Designing a minibinder against the RNA polymerase subunit Rpo4

This site on Rpo4, a subunit of DNA-directed RNA polymerase from Thermococci, mixes nonpolar and aromatic side chains with charges of both signs and exposed loop backbone. A binder has to cover the greasy parts without leaving the neighboring polar groups cut off from water and short of partners.

The target sequence is: MIGRKKLEEHYITIAEAKELLERRHAEGLAENPEEPMFYEARVSLEHAERFAKLKPEQARELKEKLMGLFDWINERIAAKLVDILPEDYLDIRVIFAKEEYMPTPEEAEEIIKVS

The starting design, a helical minibinder of 89 residues, is: GPAEEAERAFYKNARTAHVLLQDDPNATLESYDALMRLVSAFELHRNDPDVIDETYEETAAVFRRRGVDELILSQLEKAYEAARRVAEQ

The predicted pose of the binder on its target:
């Protein structure tokens, strides 16, 4: 997905974006089978196909669970956590490098357990 | 095994780079396209280290020219190192 976009004031995961892009592609094929998608959308779908690890339902459920785990995990951060699926503390440090709060090792372990 | 671990590491680091690009104001369509070329090179030419090396250098050059965050370049390098481990199997 090119750039991280708010969709109606919601940050979505790559898996959710894949679902939407697949629908747009199918609609585009019906309307203009020779050029069903603009270039940027096609690139976004190709990336979503490679990088989405979860089904969209699973991604939505995990995002909600992460948002409930700690109050400093907002929807934007939760979407990044779902998209990356951190395996260790180093992954957590990468995800939170530009955020106002850096989880402690114990908090990071809780995030990894949920994931 | 080691090849499967390296493949997982490649996709994890490439995915992480992609996610971080989404938040980087210096990322452009060229940045995403270059990363996809590296992923495609891995998928189609994983046993050809010359293709992997060349595609990585091209992607890194794009990232550097655009001034993307060094953390993103670090993830790209880790993806490259994993791809080389696969190629060496």

All structures and binding outcomes here are computational predictions, and none has been measured. Each variant carries one mutation and is compared with the parent, the best design up to that point.

Mutating arginine 15 to methionine, in the binder's first helix, is predicted to be damaging. Arg15 lies against the target's Phe51 and Lys53 and donates hydrogen bonds to the backbone of Asp83 and Ile84. Methionine still touches Phe51 and Lys53 and removes a positive charge from beside that lysine, but it cannot make the hydrogen bonds. Their loss probably outweighs both the relief of repulsion and the new salt bridges from binder Arg8 and Lys12 to target Glu87. Arg15 stays.

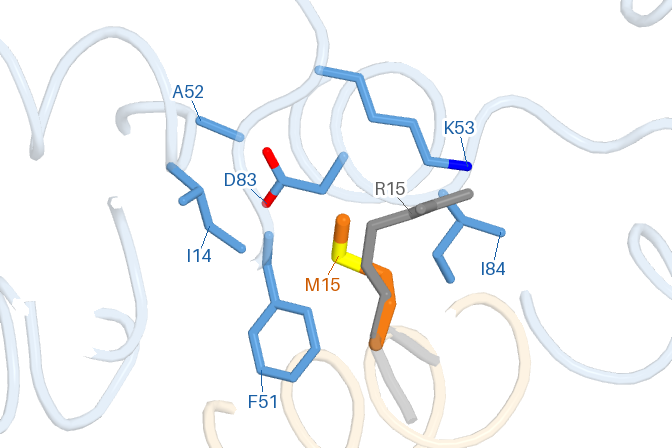
Arginine 15 to methionine, with the old side chain in gray, the new one in orange, and target residues including Phe51, Lys53, Asp83 and Ile84 in blue. Throughout, dashed lines are the polar contacts of just the one model drawn; the discussion ignores those that don't recur across predictions.

Changing threonine 16 to isoleucine, one position along, is computed to be favorable. Threonine only grazes the target's Ile84 and Val94, whereas isoleucine settles against Ile84, and binder Lys12 gains a salt bridge to target Glu87. A larger, wholly nonpolar side chain plausibly covers Ile84 better than one bearing a hydroxyl. This variant becomes the parent.

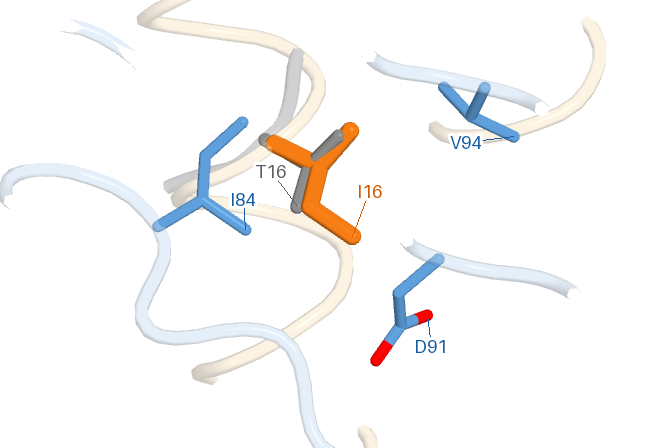
Threonine 16 to isoleucine, with target Ile84, Asp91 and Val94.

The variant with glutamine 22 to leucine, near the end of the first helix, is expected to be a weaker binder. Gln22 rests on the target's Gly3 and Arg4, bonding to Arg4 both backbone to backbone and through its side chain. Leucine gives up these contacts for target Ile14, and binder Asp23 loses its salt bridge to Arg4. The nonpolar contact seems poor compensation for a looser hold on this loop, and Gln22 is kept.

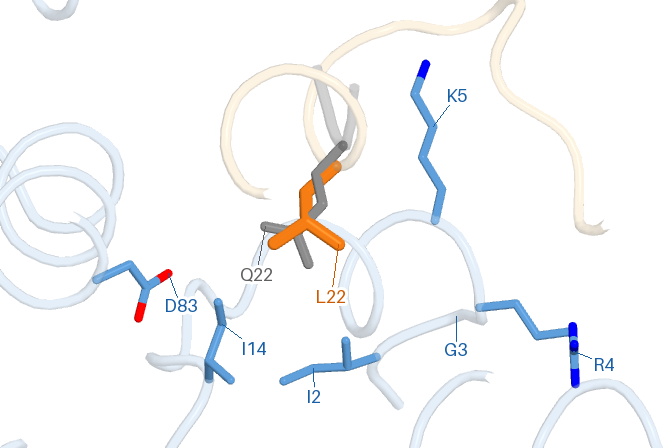
Glutamine 22 to leucine, with target Gly3, Arg4 and Ile14.

In the second helix, tyrosine 32 to phenylalanine is predicted to be neutral. Either ring lies against the target's Ile2 and His47, and a backbone hydrogen bond to His47 persists. The hydroxyl appears to add little, and the parent is unchanged.

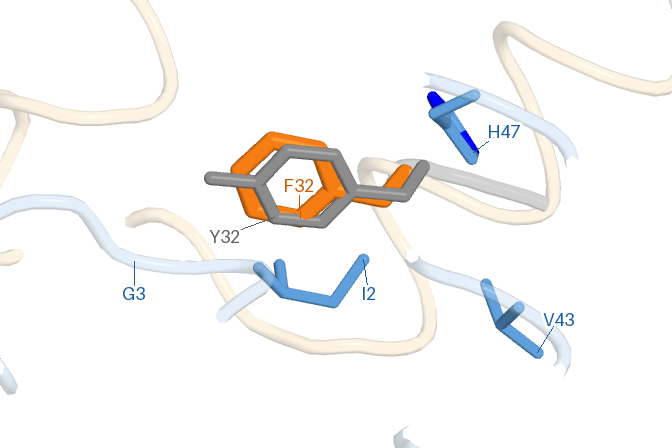
Tyrosine 32 to phenylalanine, with target Ile2, Val43 and His47.

Back in the first helix, histidine 18 to tyrosine is expected to help. His18 touches the target's His47 and Phe51 and hydrogen bonds to His47. Tyrosine loses that bond but stays against both rings and also reaches target Ile14. Nearby, binder Met36 gains contact with Phe51 as Ala14 loses it. Binder Gln22 also loses its side-chain bond to target Arg4, and Leu29 leaves target Val43. The larger ring may fill this patch well enough to offset those losses. Tyr18 is carried forward with Ile16.

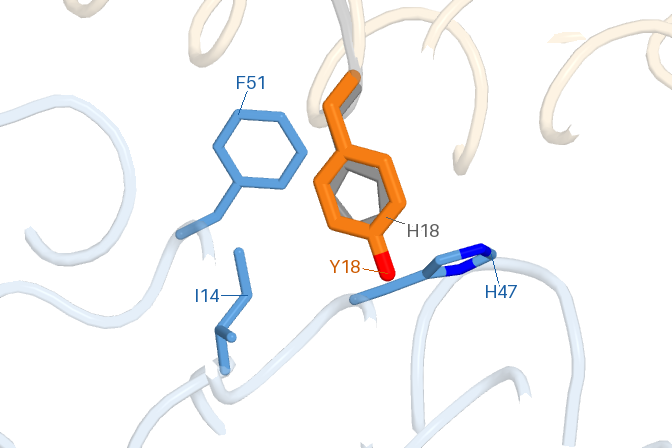
Histidine 18 to tyrosine, with target Ile14, His47 and Phe51.

On this new parent, tyrosine 32 to phenylalanine is again predicted to be tolerated, with no gain. The ring keeps its contacts with target Ile2 and His47. Binder Ala14 returns to target Phe51, while the backbone hydrogen bond between binder Val19 and target Arg4 disappears, with no evident net effect. Tyr32 stays.

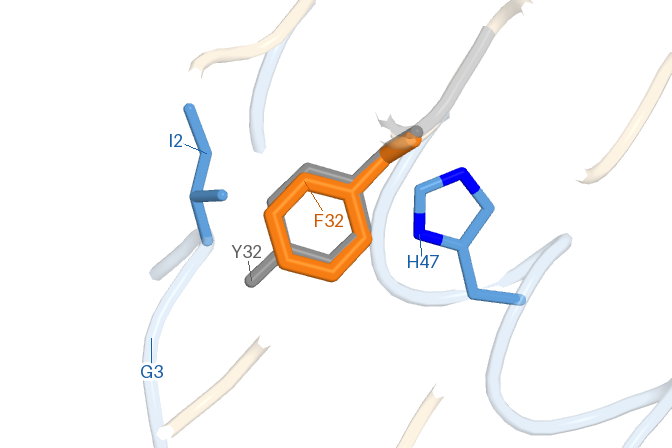
Tyrosine 32 to phenylalanine, with target Ile2, Gly3 and His47.

Mutating tyrosine 18 to phenylalanine is computed to be strongly unfavorable. Phenylalanine touches the same target residues, Ile14, His47 and Phe51. Binder Lys12 loses close packing with target Glu87, and Val19 loses its bond to target Arg4, although that bond also vanishes in the preceding neutral variant. The comparison points to the hydroxyl, but it has no evident hydrogen bond to the target in the parent, so the contacts do not explain a penalty this large. Tyr18 is retained.

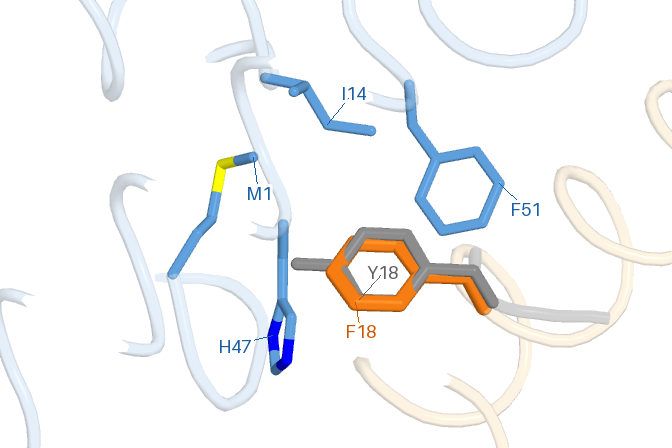
Tyrosine 18 to phenylalanine, with target Ile14, His47 and Phe51.

Changing arginine 15 to asparagine is expected to hurt. The shorter side chain keeps contact with target Phe51 and a hydrogen bond to the Asp83 backbone, and adds one to His47, but it no longer reaches Lys53 or the Ile84 backbone. Among other shifts, binder Lys12 loses packing against target Glu87 and Asp91, and Tyr18 leaves target Ile14. Taken with the methionine variant, this suggests that the position needs both length and hydrogen bond donors. Arginine supplies both and stays.

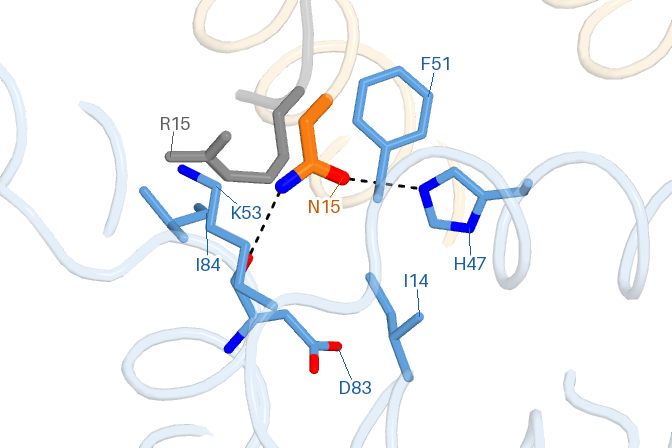
Arginine 15 to asparagine, with target His47, Phe51, Asp83 and Ile84.

The variant with tyrosine 18 to aspartate is expected to be a much weaker binder. Aspartate hydrogen bonds to target His47 and still touches Phe51, but falls short of Ile14, and binder Val19 again loses its bond to target Arg4. A small carboxylate probably covers this largely nonpolar patch poorly and is costly to remove from water. The mutation is dropped.

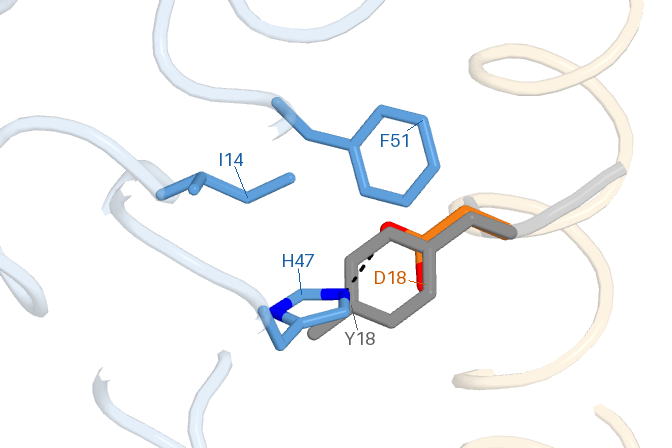
Tyrosine 18 to aspartate, with target Ile14, His47 and Phe51.

Introducing the opposite charge, tyrosine 18 to lysine, is predicted to be severely damaging. Lysine lies along the target's His47 and Phe51 but misses Ile14, while binder Val19 and Gln22 lose their backbone hydrogen bonds with target Arg4. A flexible, charged chain appears to be no substitute for the phenol ring, and the parent keeps Tyr18.

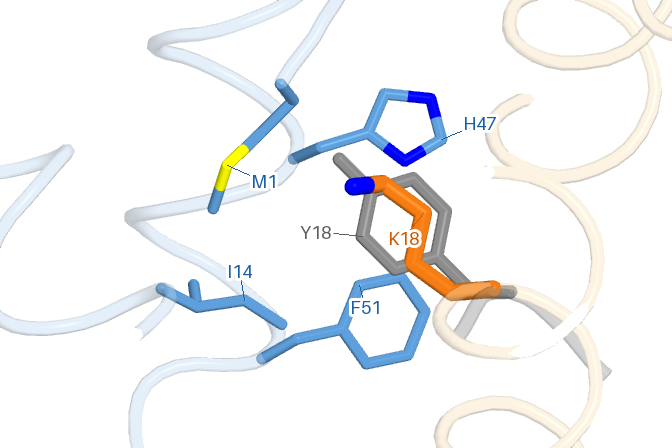
Tyrosine 18 to lysine, with target Ile14, His47 and Phe51.

Mutating leucine 29 to proline makes no appreciable difference to predicted binding. Both residues touch target Ile2, and the only loss is the bond from binder Val19 to target Arg4. Proline often disrupts helices, but this position lies at the start of the second helix, where it is usually easier to accommodate. The mutation is not carried forward.

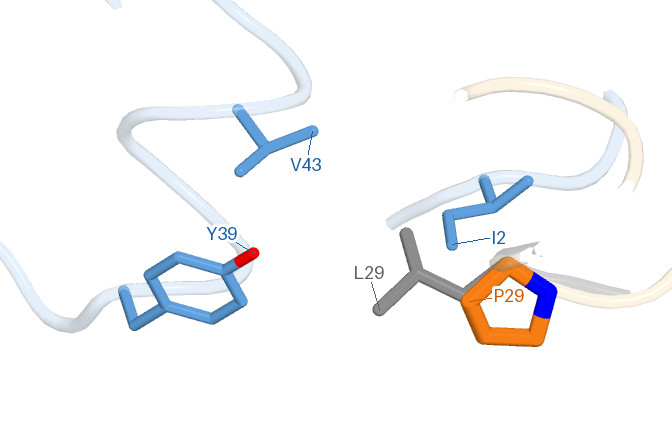
Leucine 29 to proline, with target Ile2, Tyr39 and Val43.

Changing isoleucine 16 to alanine is computed to be unfavorable. The methyl group scarcely reaches target Ile84, and neighboring contacts loosen: binder Lys12 loses its salt bridge to target Glu87 and its packing against Asp91, and binder Arg15 slips off target Lys53. As with threonine, the likely shortfall is nonpolar bulk, which may also steady this stretch of helix against the target. Ile16 remains.

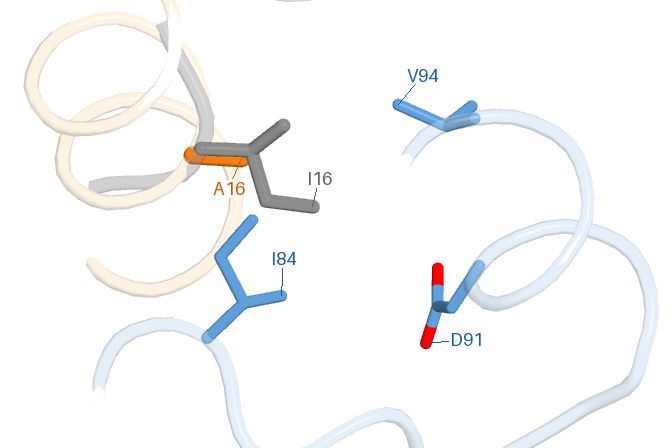
Isoleucine 16 to alanine, with target Ile84, Asp91 and Val94.

Earlier in the first helix, tyrosine 11 to aspartate is predicted to be advantageous. Tyr11 has no lasting contact with the target, whereas aspartate forms salt bridges with the target's Arg50 and Lys53. A negative charge suits this basic patch and may also ease the repulsion between Lys53 and binder Arg15. Contacts from binder Val19 to target Asp83 and from binder Leu29 to target Ile2 are lost. Asp11 joins Ile16 and Tyr18 in the parent.

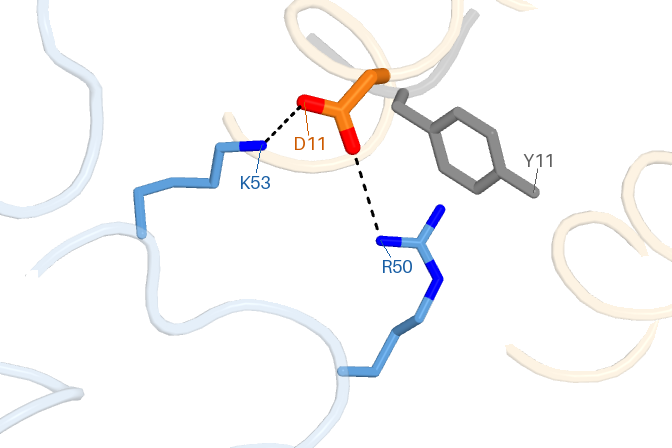
Tyrosine 11 to aspartate, with target Arg50 and Lys53.

Mutating glutamine 22 to arginine is expected neither to help nor to hurt. Arginine leaves the target's Gly3 and Arg4, giving up the backbone hydrogen bond, and forms a salt bridge with target Asp83. The exchange appears roughly even, and Gln22 stays.

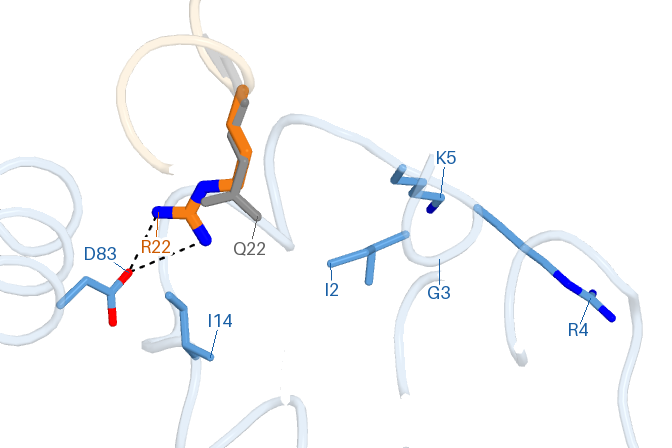
Glutamine 22 to arginine, with target Gly3, Arg4 and Asp83.

Repeated on the current parent, glutamine 22 to leucine is computed to be neutral. Leucine finds no stable partner, although binder Val19 and Leu20 pick up contacts with target Asp83 and Val94, respectively. The earlier penalty may be absent because Gln22 has already lost its side-chain bond to target Arg4, and because binder Asp23 keeps its salt bridge this time. The same mutation can thus cost different amounts in different parents. It is not adopted.

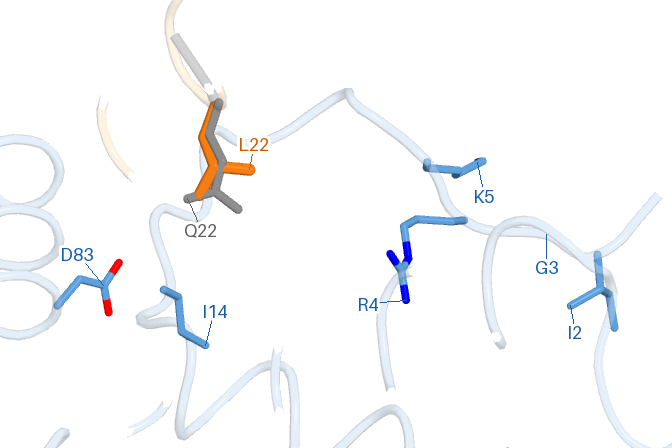
Glutamine 22 to leucine, with target Gly3, Arg4, Ile14 and Asp83.

In the second helix, leucine 35 to phenylalanine is predicted to be tolerated without benefit. Leucine only brushes target Phe51, while phenylalanine rests against it. Binder Arg15 and Val19 gain contacts with target Ile84 and Asp83, and Tyr18 gains a hydrogen bond to target His47. The contacts do not reveal why these additions bring no advantage, and Leu35 is kept.

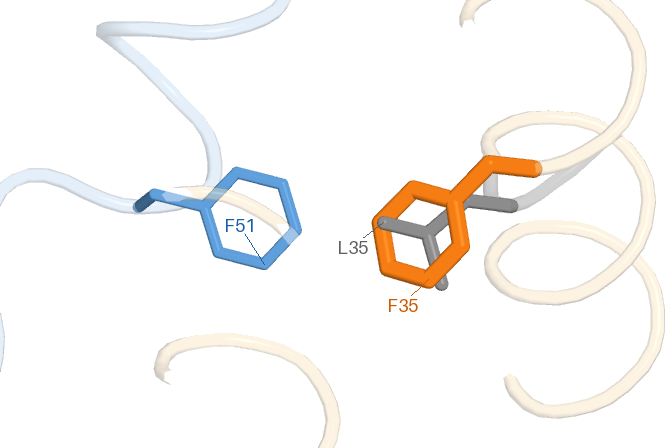
Leucine 35 to phenylalanine, with target Phe51.

The variant with leucine 29 to tyrosine is expected to bind about as well as the parent. Leu29 now touches target Tyr39, whereas tyrosine lies against Glu40 and hydrogen bonds to it. Binder Val39 shifts from target Arg50 to Phe51, and binder Asp11 loses its salt bridge to Arg50. Gains and losses may cancel, and the parent stands.

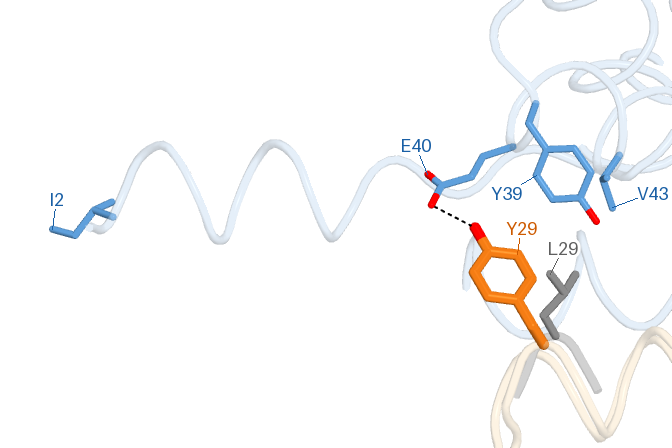
Leucine 29 to tyrosine, with target Ile2, Tyr39, Glu40 and Val43.

The best design overall combines tyrosine 11 to aspartate, threonine 16 to isoleucine and histidine 18 to tyrosine. It is expected to be a much stronger binder than the starting design, and its interface is predicted with confidence.

Its sequence is: GPAEEAERAFDKNARIAYVLLQDDPNATLESYDALMRLVSAFELHRNDPDVIDETYEETAAVFRRRGVDELILSQLEKAYEAARRVAEQ

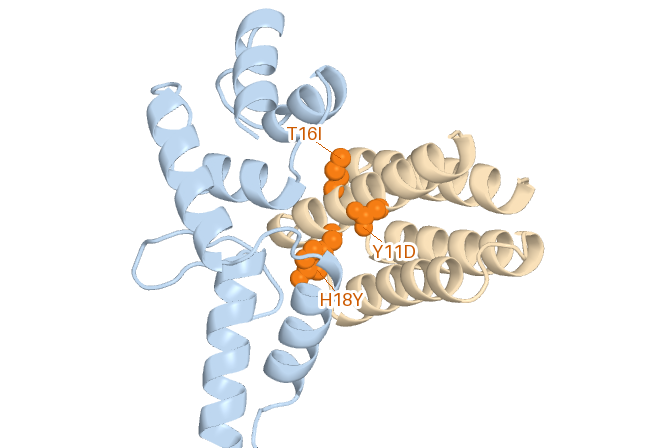
The final complex, with the target in pale blue, the binder in pale orange and the side chains that differ from the start as orange spheres.

The predictions favor a binder whose first helix matches each part of this mixed surface. They call for an aspartate at position 11 facing target Arg50 and Lys53, an arginine at 15 reaching the backbone of target Asp83 and Ile84, a bulky nonpolar residue such as isoleucine at 16 over Ile84, and specifically tyrosine at 18 against target Ile14, His47 and Phe51.

Around these positions, the modelled interface pairs binder Arg8 and Lys12 with the target's acidic Glu87 and Asp91 region, and binder Asp23, Glu43 and Asp69 with its basic residues, while binder Val19, Met36 and Leu71 add nonpolar contact. No variant tests these supporting positions directly. Binder positions 29, 32 and 35 accept the substitutions tried without predicted gain, and tolerance at 22 depends on the parent. The predictions argue against shrinking position 16, trading Arg15 for a side chain that lacks its reach or its donors, and above all removing the hydroxyl of Tyr18 or putting a charge in its place.